The binder, an antibody Fv, covers a largely helical surface of a carrier domain-containing protein from Streptosporangiaceae. There, a helix rich in arginine and lysine runs into a loop, alongside a second helix bearing glutamates.

Target: MGSVTTLTDQIREIWEEVLGISPIDDHDDVFDLGGHSLTITQIIVRMRKRLGVEVELDDFFDNPTIAGIVKLLGDD

Starting binder: VH: QVQLVQSGAEVKKPGASVKVSCKAFGYNFPGRVIHWVRQAPGQGLEWVGDISTPRGSPKYAQKFQGRVTMTRDTSISTAYMELSRLRSDDTAVYYCARLTENIKEEGLAVWGQGTMVTVSS VL: DIQMTQSPSSVSASVGDRVTIACRASQDVSNELNWYQQRPGKAPQLLIYAASSLHSGVPSRFSGSGSGTDFTLTINSLQPEDFATYYCQQDLGTPLTFGGGTKLEIK

A model of the two together, with the target as the first chain:
Amino acid sequence: MGSVTTLTDQIREIWEEVLGISPIDDHDDVFDLGGHSLTITQIIVRMRKRLGVEVELDDFFDNPTIAGIVKLLGDD
Amino acid sequence: QVQLVQSGAEVKKPGASVKVSCKAFGYNFPGRVIHWVRQAPGQGLEWVGDISTPRGSPKYAQKFQGRVTMTRDTSISTAYMELSRLRSDDTAVYYCARLTENIKEEGLAVWGQGTMVTVSS
Amino acid sequence: DIQMTQSPSSVSASVGDRVTIACRASQDVSNELNWYQQRPGKAPQLLIYAASSLHSGVPSRFSGSGSGTDFTLTINSLQPEDFATYYCQQDLGTPLTFGGGTKLEIK
């Protein structure tokens, strides 16, 4: 049985690379992990480049977790 | 093998429009971003914009806002860049480019062969 | 916009020489800095990504260093095929911006 890489898994990998922390829980707050405007910008840009998805900096202030961002990207 | 193949050279008069195509081979086209970069003769590289192929969402350099339109047709794995109200200083080679298949390798590793657009009276 | 300043604009060197090329960003770009080589009449080719990571298939005589605003490309023991133009490029912000280029010529 093969494994399926989800959007959540792909986003987690980007966060882990940028923040230098692993593992990251889907409900960990990016600001508690040491995220700040530069690192969040890196995450946003990598998400567009690698995954083709659009997130704004203000979206992170409102949705500071992987689970929150995934929900934001899923049609509402 | 990942490859980007562009449409052929164009000669245009000032005020016209040009539409350059970029057909992708060897990867899942809807899951990527296609960048457009131009180079005037004897000059450096200038980013024009990009388009998210899954969403069809373009981003443009401010210099081109209002004159450039980037689109894609996922059914034929093709991105397009249209530049309108052409001027002589739009004469350049226009490239499309993207990341490799190994998306952890950042940077534009896959480039089309370039499309020369010449704008002259 | 993030401005990229590259120096020198040209350099003459001989096969076997060591060459360094500098790139400065107008603001902190972390490690989001790439280097490209362009031979006449060809599309650019990626050399270095993320400031210091070597793209697959690029010879080990190429190396990149720096972070933040100051970056360097180093070519050790130049080969005949290395005579080309080199560009740095930041991809932290849009618009993506390139340095003005450094033309490496045979002395």

Binder residues are marked HC (heavy chain) or LC (light chain), and unmarked residues are the target's. Numbering is sequential along each chain. All structures and binding outcomes are computational estimates, and none has been measured. Each candidate mutates the template, the best design so far.

### Candidate 1

HC L99F with HC G107I, both in CDR-H3, lowers predicted affinity. In the template, HC L99 rests against K49 and R50, while HC G107 has no stable contact. The larger side chains may crowd the loop, but the candidate cannot be placed reliably on the target.

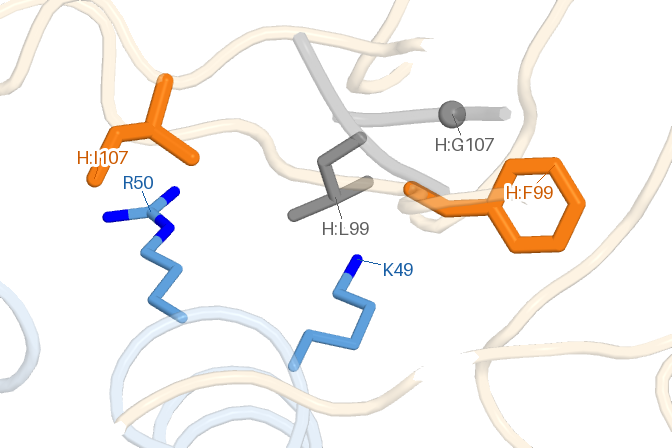
HC L99F and HC G107I near K49 and R50, with old side chains gray, new ones orange and target residues blue. Dashes in these pictures mark polar contacts in a single prediction; some don't hold up in repeat predictions, and the text doesn't count them.

### Candidate 2

With HC E106Y in CDR-H3, the modelled interaction gets weaker. The glutamate forms salt bridges with R46, K49 and R50, which neutral tyrosine cannot replace. No dependable binding mode emerges, suggesting that this charge matters despite its proximity to acidic E17.

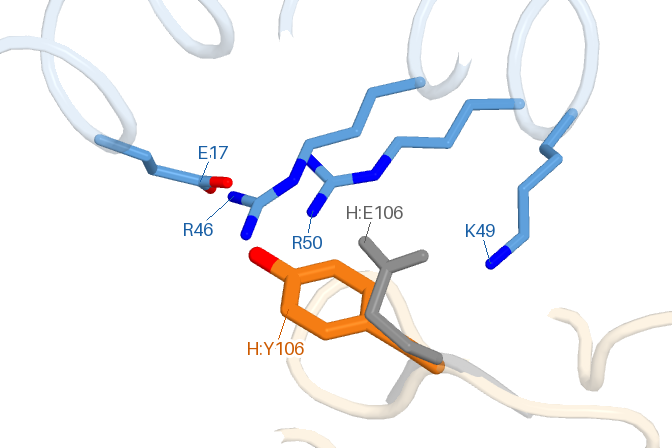
HC E106Y, overlaid on the template's pose, with E17, R46, K49 and R50.

### Candidate 3

Pairing HC K104V in CDR-H3 with LC S30H in CDR-L1 makes predicted affinity fall. HC K104 forms a salt bridge with E13, and LC S30 hydrogen-bonds to Q42. Either contact could suffer, but the new complex is too uncertain to say.

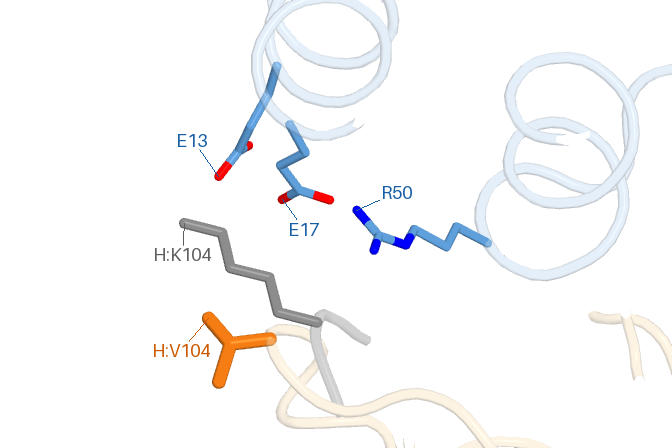
HC K104V, overlaid on the template's pose, with E13, E17 and R50.

### Candidate 4

HC R55W in CDR-H2 and LC L92S in CDR-L3 leave predicted affinity about level, so neither is kept. Tryptophan lies against V53, E54 and L73, in a region that arginine only grazes. Serine gives up leucine's packing with L38, T41 and Q42, so gain and loss may cancel.

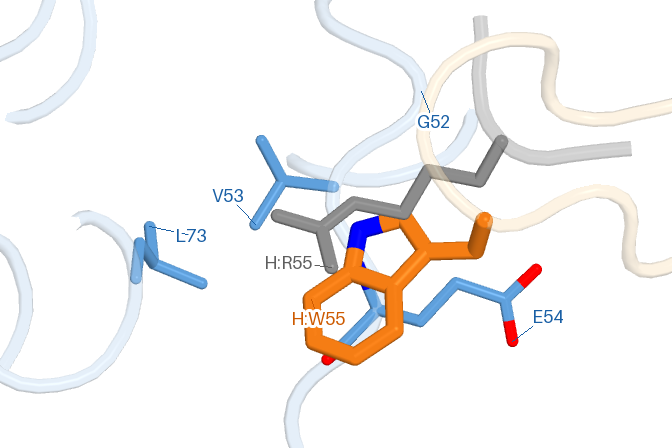
HC R55W with G52, V53, E54 and L73.

### Candidate 5

After HC R55T and HC I103Y, the modelled interaction is essentially unchanged, and the template stays. In CDR-H3, tyrosine keeps isoleucine's packing with R50 but trades a backbone hydrogen bond to it for a hydrogen bond to E13. Threonine, like the arginine it replaces, only skims the target.

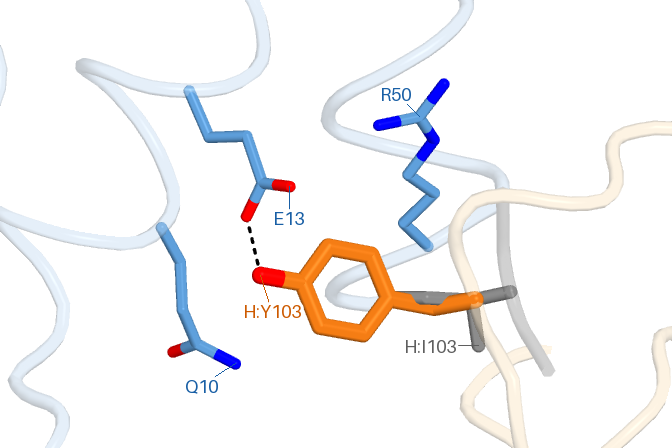
HC I103Y with Q10, E13 and R50.

### Candidate 6

HC S57T in CDR-H2, together with HC L99K, weakens the modelled interaction. HC S57 touches E54 and hydrogen-bonds to R48 through its backbone. Lysine at HC 99 would bring positive charge beside K49 and R50, making repulsion plausible, though no trustworthy pose confirms it.

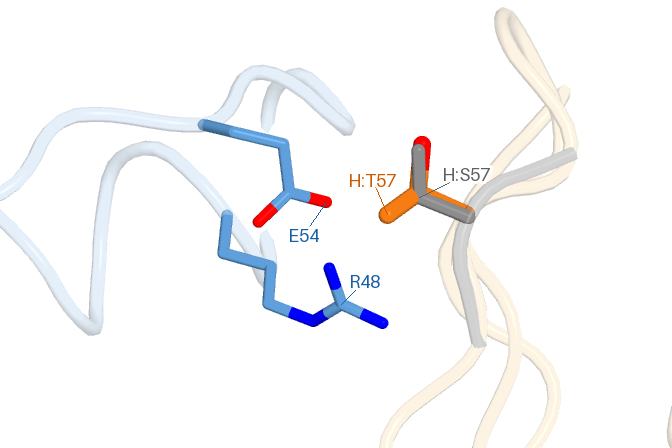
HC S57T, overlaid on the template's pose, with R48 and E54.

### Candidate 7

With HC S52T and HC P54D in CDR-H2, plus LC S30H, predicted affinity holds steady and the template is retained. Threonine adds packing with R48 and E54 but loses serine's hydrogen bond to the G52 backbone. Aspartate has less contact with G52 than proline, and histidine drops the bond to Q42. These changes appear to balance.

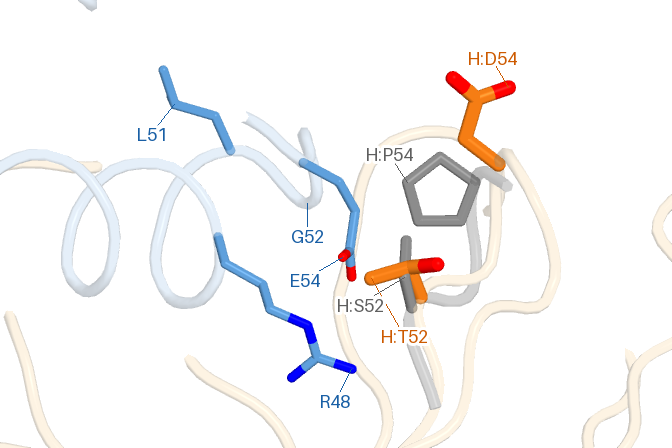
HC S52T and HC P54D with R48, L51, G52 and E54.

### Candidate 8

HC R32G in CDR-H1 raises predicted affinity sharply and enters the template. Arginine merely brushes R50, and glycine makes only faint contact from R48 to G52, so direct contacts explain little. Removing a bulky positive side chain probably eases the approach to this basic helix. Elsewhere, HC S57 gains a hydrogen bond to E54.

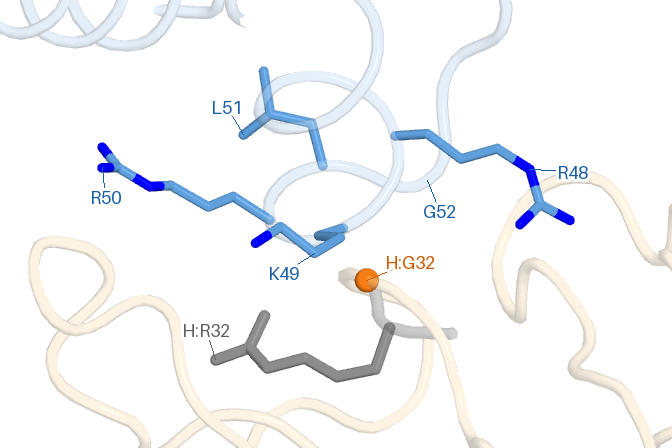
HC R32G with R48, K49, R50, L51 and G52.

### Candidate 9

Combining HC S57D with LC L96Y strengthens the modelled interaction, and both mutations carry forward. Aspartate keeps the backbone hydrogen bond to R48 and adds a salt bridge to it, although acidic E54 is close. In CDR-L3, tyrosine reaches V45, whereas leucine has no consistent contact. Either or both may account for the gain.

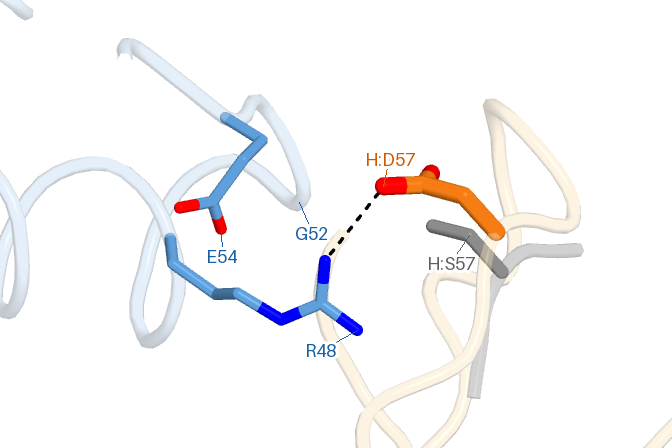
HC S57D with R48, G52 and E54.

### Candidate 10

With HC K59R in CDR-H2 and LC D91Y in CDR-L3, predicted affinity falls. Arginine loses lysine's salt bridge to E54 and sets its charge near R48. Tyrosine still touches K49 but cannot pair with its charge as aspartate does. The bridge from HC D57 to R48 also disappears, pointing to poorer charge matching overall.

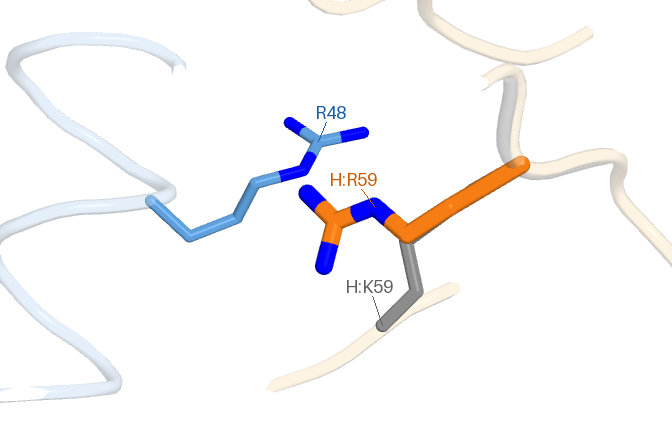
HC K59R beside R48, with the template overlaid on the new pose.

### Candidate 11

HC K59E and LC S30N give a weaker modelled interaction. Glutamate bridges to R48, but sits near the like-charged E54, and HC D57 loses its own bridge to R48. Asparagine preserves serine's contacts with L38 and Q42, making the charge reversal the likelier cause, though LC N31 also loses a hydrogen bond to R46.

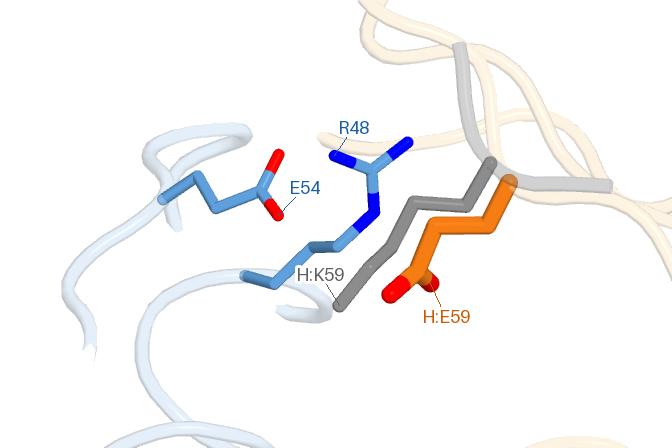
HC K59E with R48 and E54.

### Candidate 12

HC D50R in CDR-H2, alongside HC L99W, reduces predicted affinity. The salt bridge from HC 50 switches from R48 to E54, while tryptophan retains leucine's partners, K49 and R50. The binder shifts, and HC S52 loses its bond to G52. Reversed charge, extra bulk or both could be responsible.

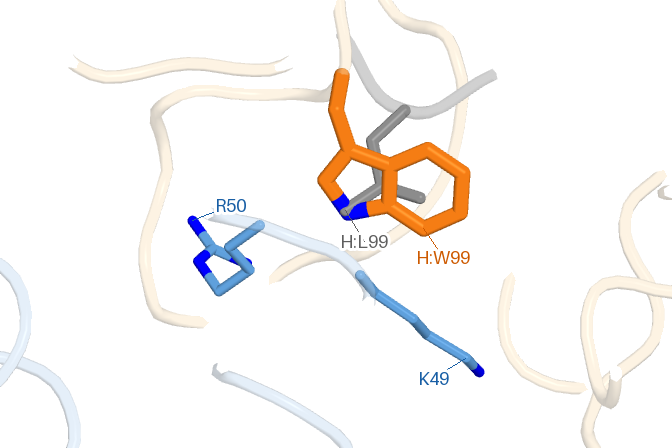
HC L99W with K49 and R50.

### Candidate 13

HC P30L in CDR-H1 has little effect on predicted affinity, and the template stands. Leucine reaches M1, whereas proline has no lasting contact. The binder repositions, moving HC V33 from R48 and K49 to R50 and L51, apparently an even exchange.

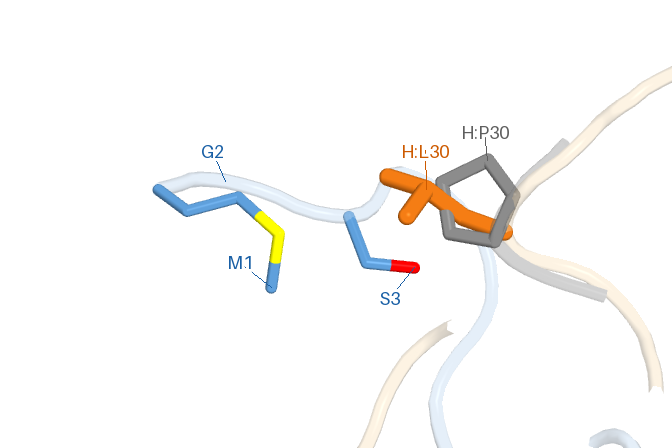
HC P30L near M1, G2 and S3, with the template overlaid on the new pose.

### Candidate 14

With HC I103H and LC L92N, the modelled interaction stays much the same, and neither mutation is adopted. In a shifted pose, histidine rests on R50, whereas this template's isoleucine only grazes E13. Asparagine loses leucine's packing with L38, T41 and Q42 and scarcely reaches V45, perhaps offsetting that gain.

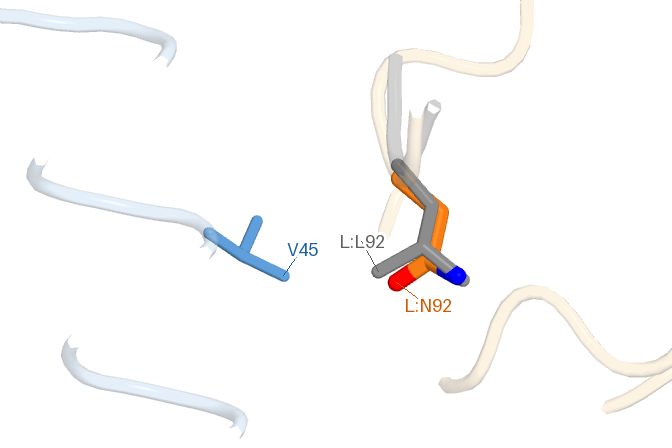
LC L92N near V45, with the template overlaid on the new pose.

### Candidate 15

When HC P30L, HC G31K and HC P54I are combined, predicted affinity rises, and all three join the template. The pose moves, and previously unengaged CDR-H1 positions meet the target: the HC L30 backbone hydrogen-bonds to Q10, and HC K31 lies against T5 and Q10. Isoleucine at HC 54 exchanges proline's contact with G52 for T6 and L7. Since HC P30L alone is neutral, the gain probably needs at least one of its partners.

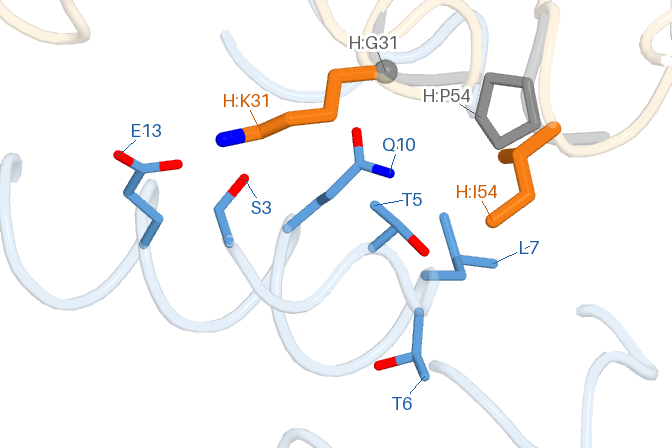
HC P54I and HC G31K near T5, T6, L7 and Q10, with the previous template overlaid on the new pose.

### Candidate 16

LC E32I in CDR-L1 and LC D91W make the modelled interaction weaker. Both acids form salt bridges with K49 in the template. Isoleucine instead touches V45 and tryptophan leans on K49, packing that seems insufficient to replace the charge pairs, even with new heavy-chain hydrogen bonds elsewhere.

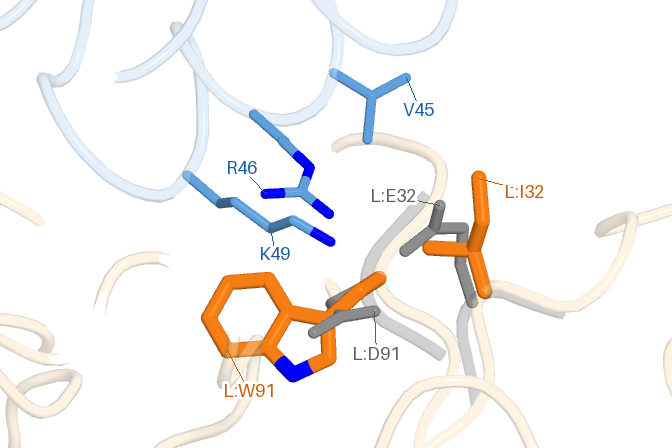
LC D91W and LC E32I with V45, R46 and K49.

### Final design and target preferences

Candidate 15 is the best design, with a confidently modelled interface and predicted affinity far above that of the start. It carries HC P30L, HC G31K, HC R32G, HC P54I, HC S57D and LC L96Y.

Final binder: VH: QVQLVQSGAEVKKPGASVKVSCKAFGYNFLKGVIHWVRQAPGQGLEWVGDISTIRGDPKYAQKFQGRVTMTRDTSISTAYMELSRLRSDDTAVYYCARLTENIKEEGLAVWGQGTMVTVSS VL: DIQMTQSPSSVSASVGDRVTIACRASQDVSNELNWYQQRPGKAPQLLIYAASSLHSGVPSRFSGSGSGTDFTLTINSLQPEDFATYYCQQDLGTPYTFGGGTKLEIK

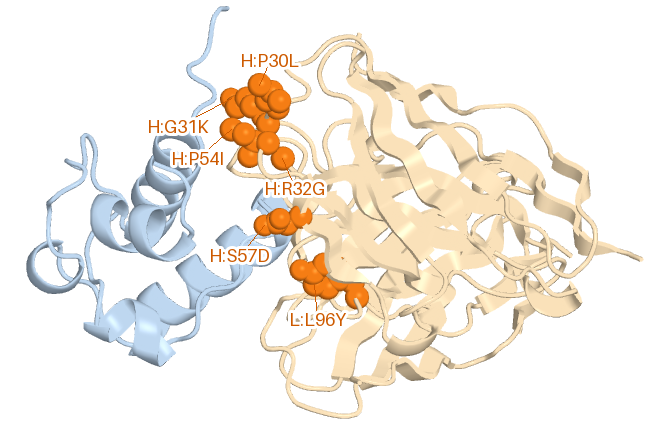
The final complex, with the target pale blue, the binder pale orange and side chains that differ from the start as orange spheres.

The predictions favor acidic side chains around the target's basic helix: HC E106 against R46, K49 and R50, HC D50 against R48, and LC E32 and LC D91 against K49. Basic side chains suit the acidic margins, where HC K59 pairs with E54, HC K104 with E17 and HC R55 with D75.

Aliphatic residues supply much of the packing, with HC V33, HC L99 and HC I103 around R50 and HC I54 on T6 and L7. LC Y96 adds an aromatic contact with K49 and a hydrogen bond to R48. At HC 32, glycine is strongly favored over arginine, and its backbone bonds to Q10 in the final pose.

The predictions argue most directly against arginine at HC 32 and tyrosine at HC 106. Less certainly, because these mutations come in pairs, they also disfavor aromatics or lysine at HC 99, aromatics at LC 91, arginine or glutamate at HC 59, and loss of the acids at HC 50 and LC 32.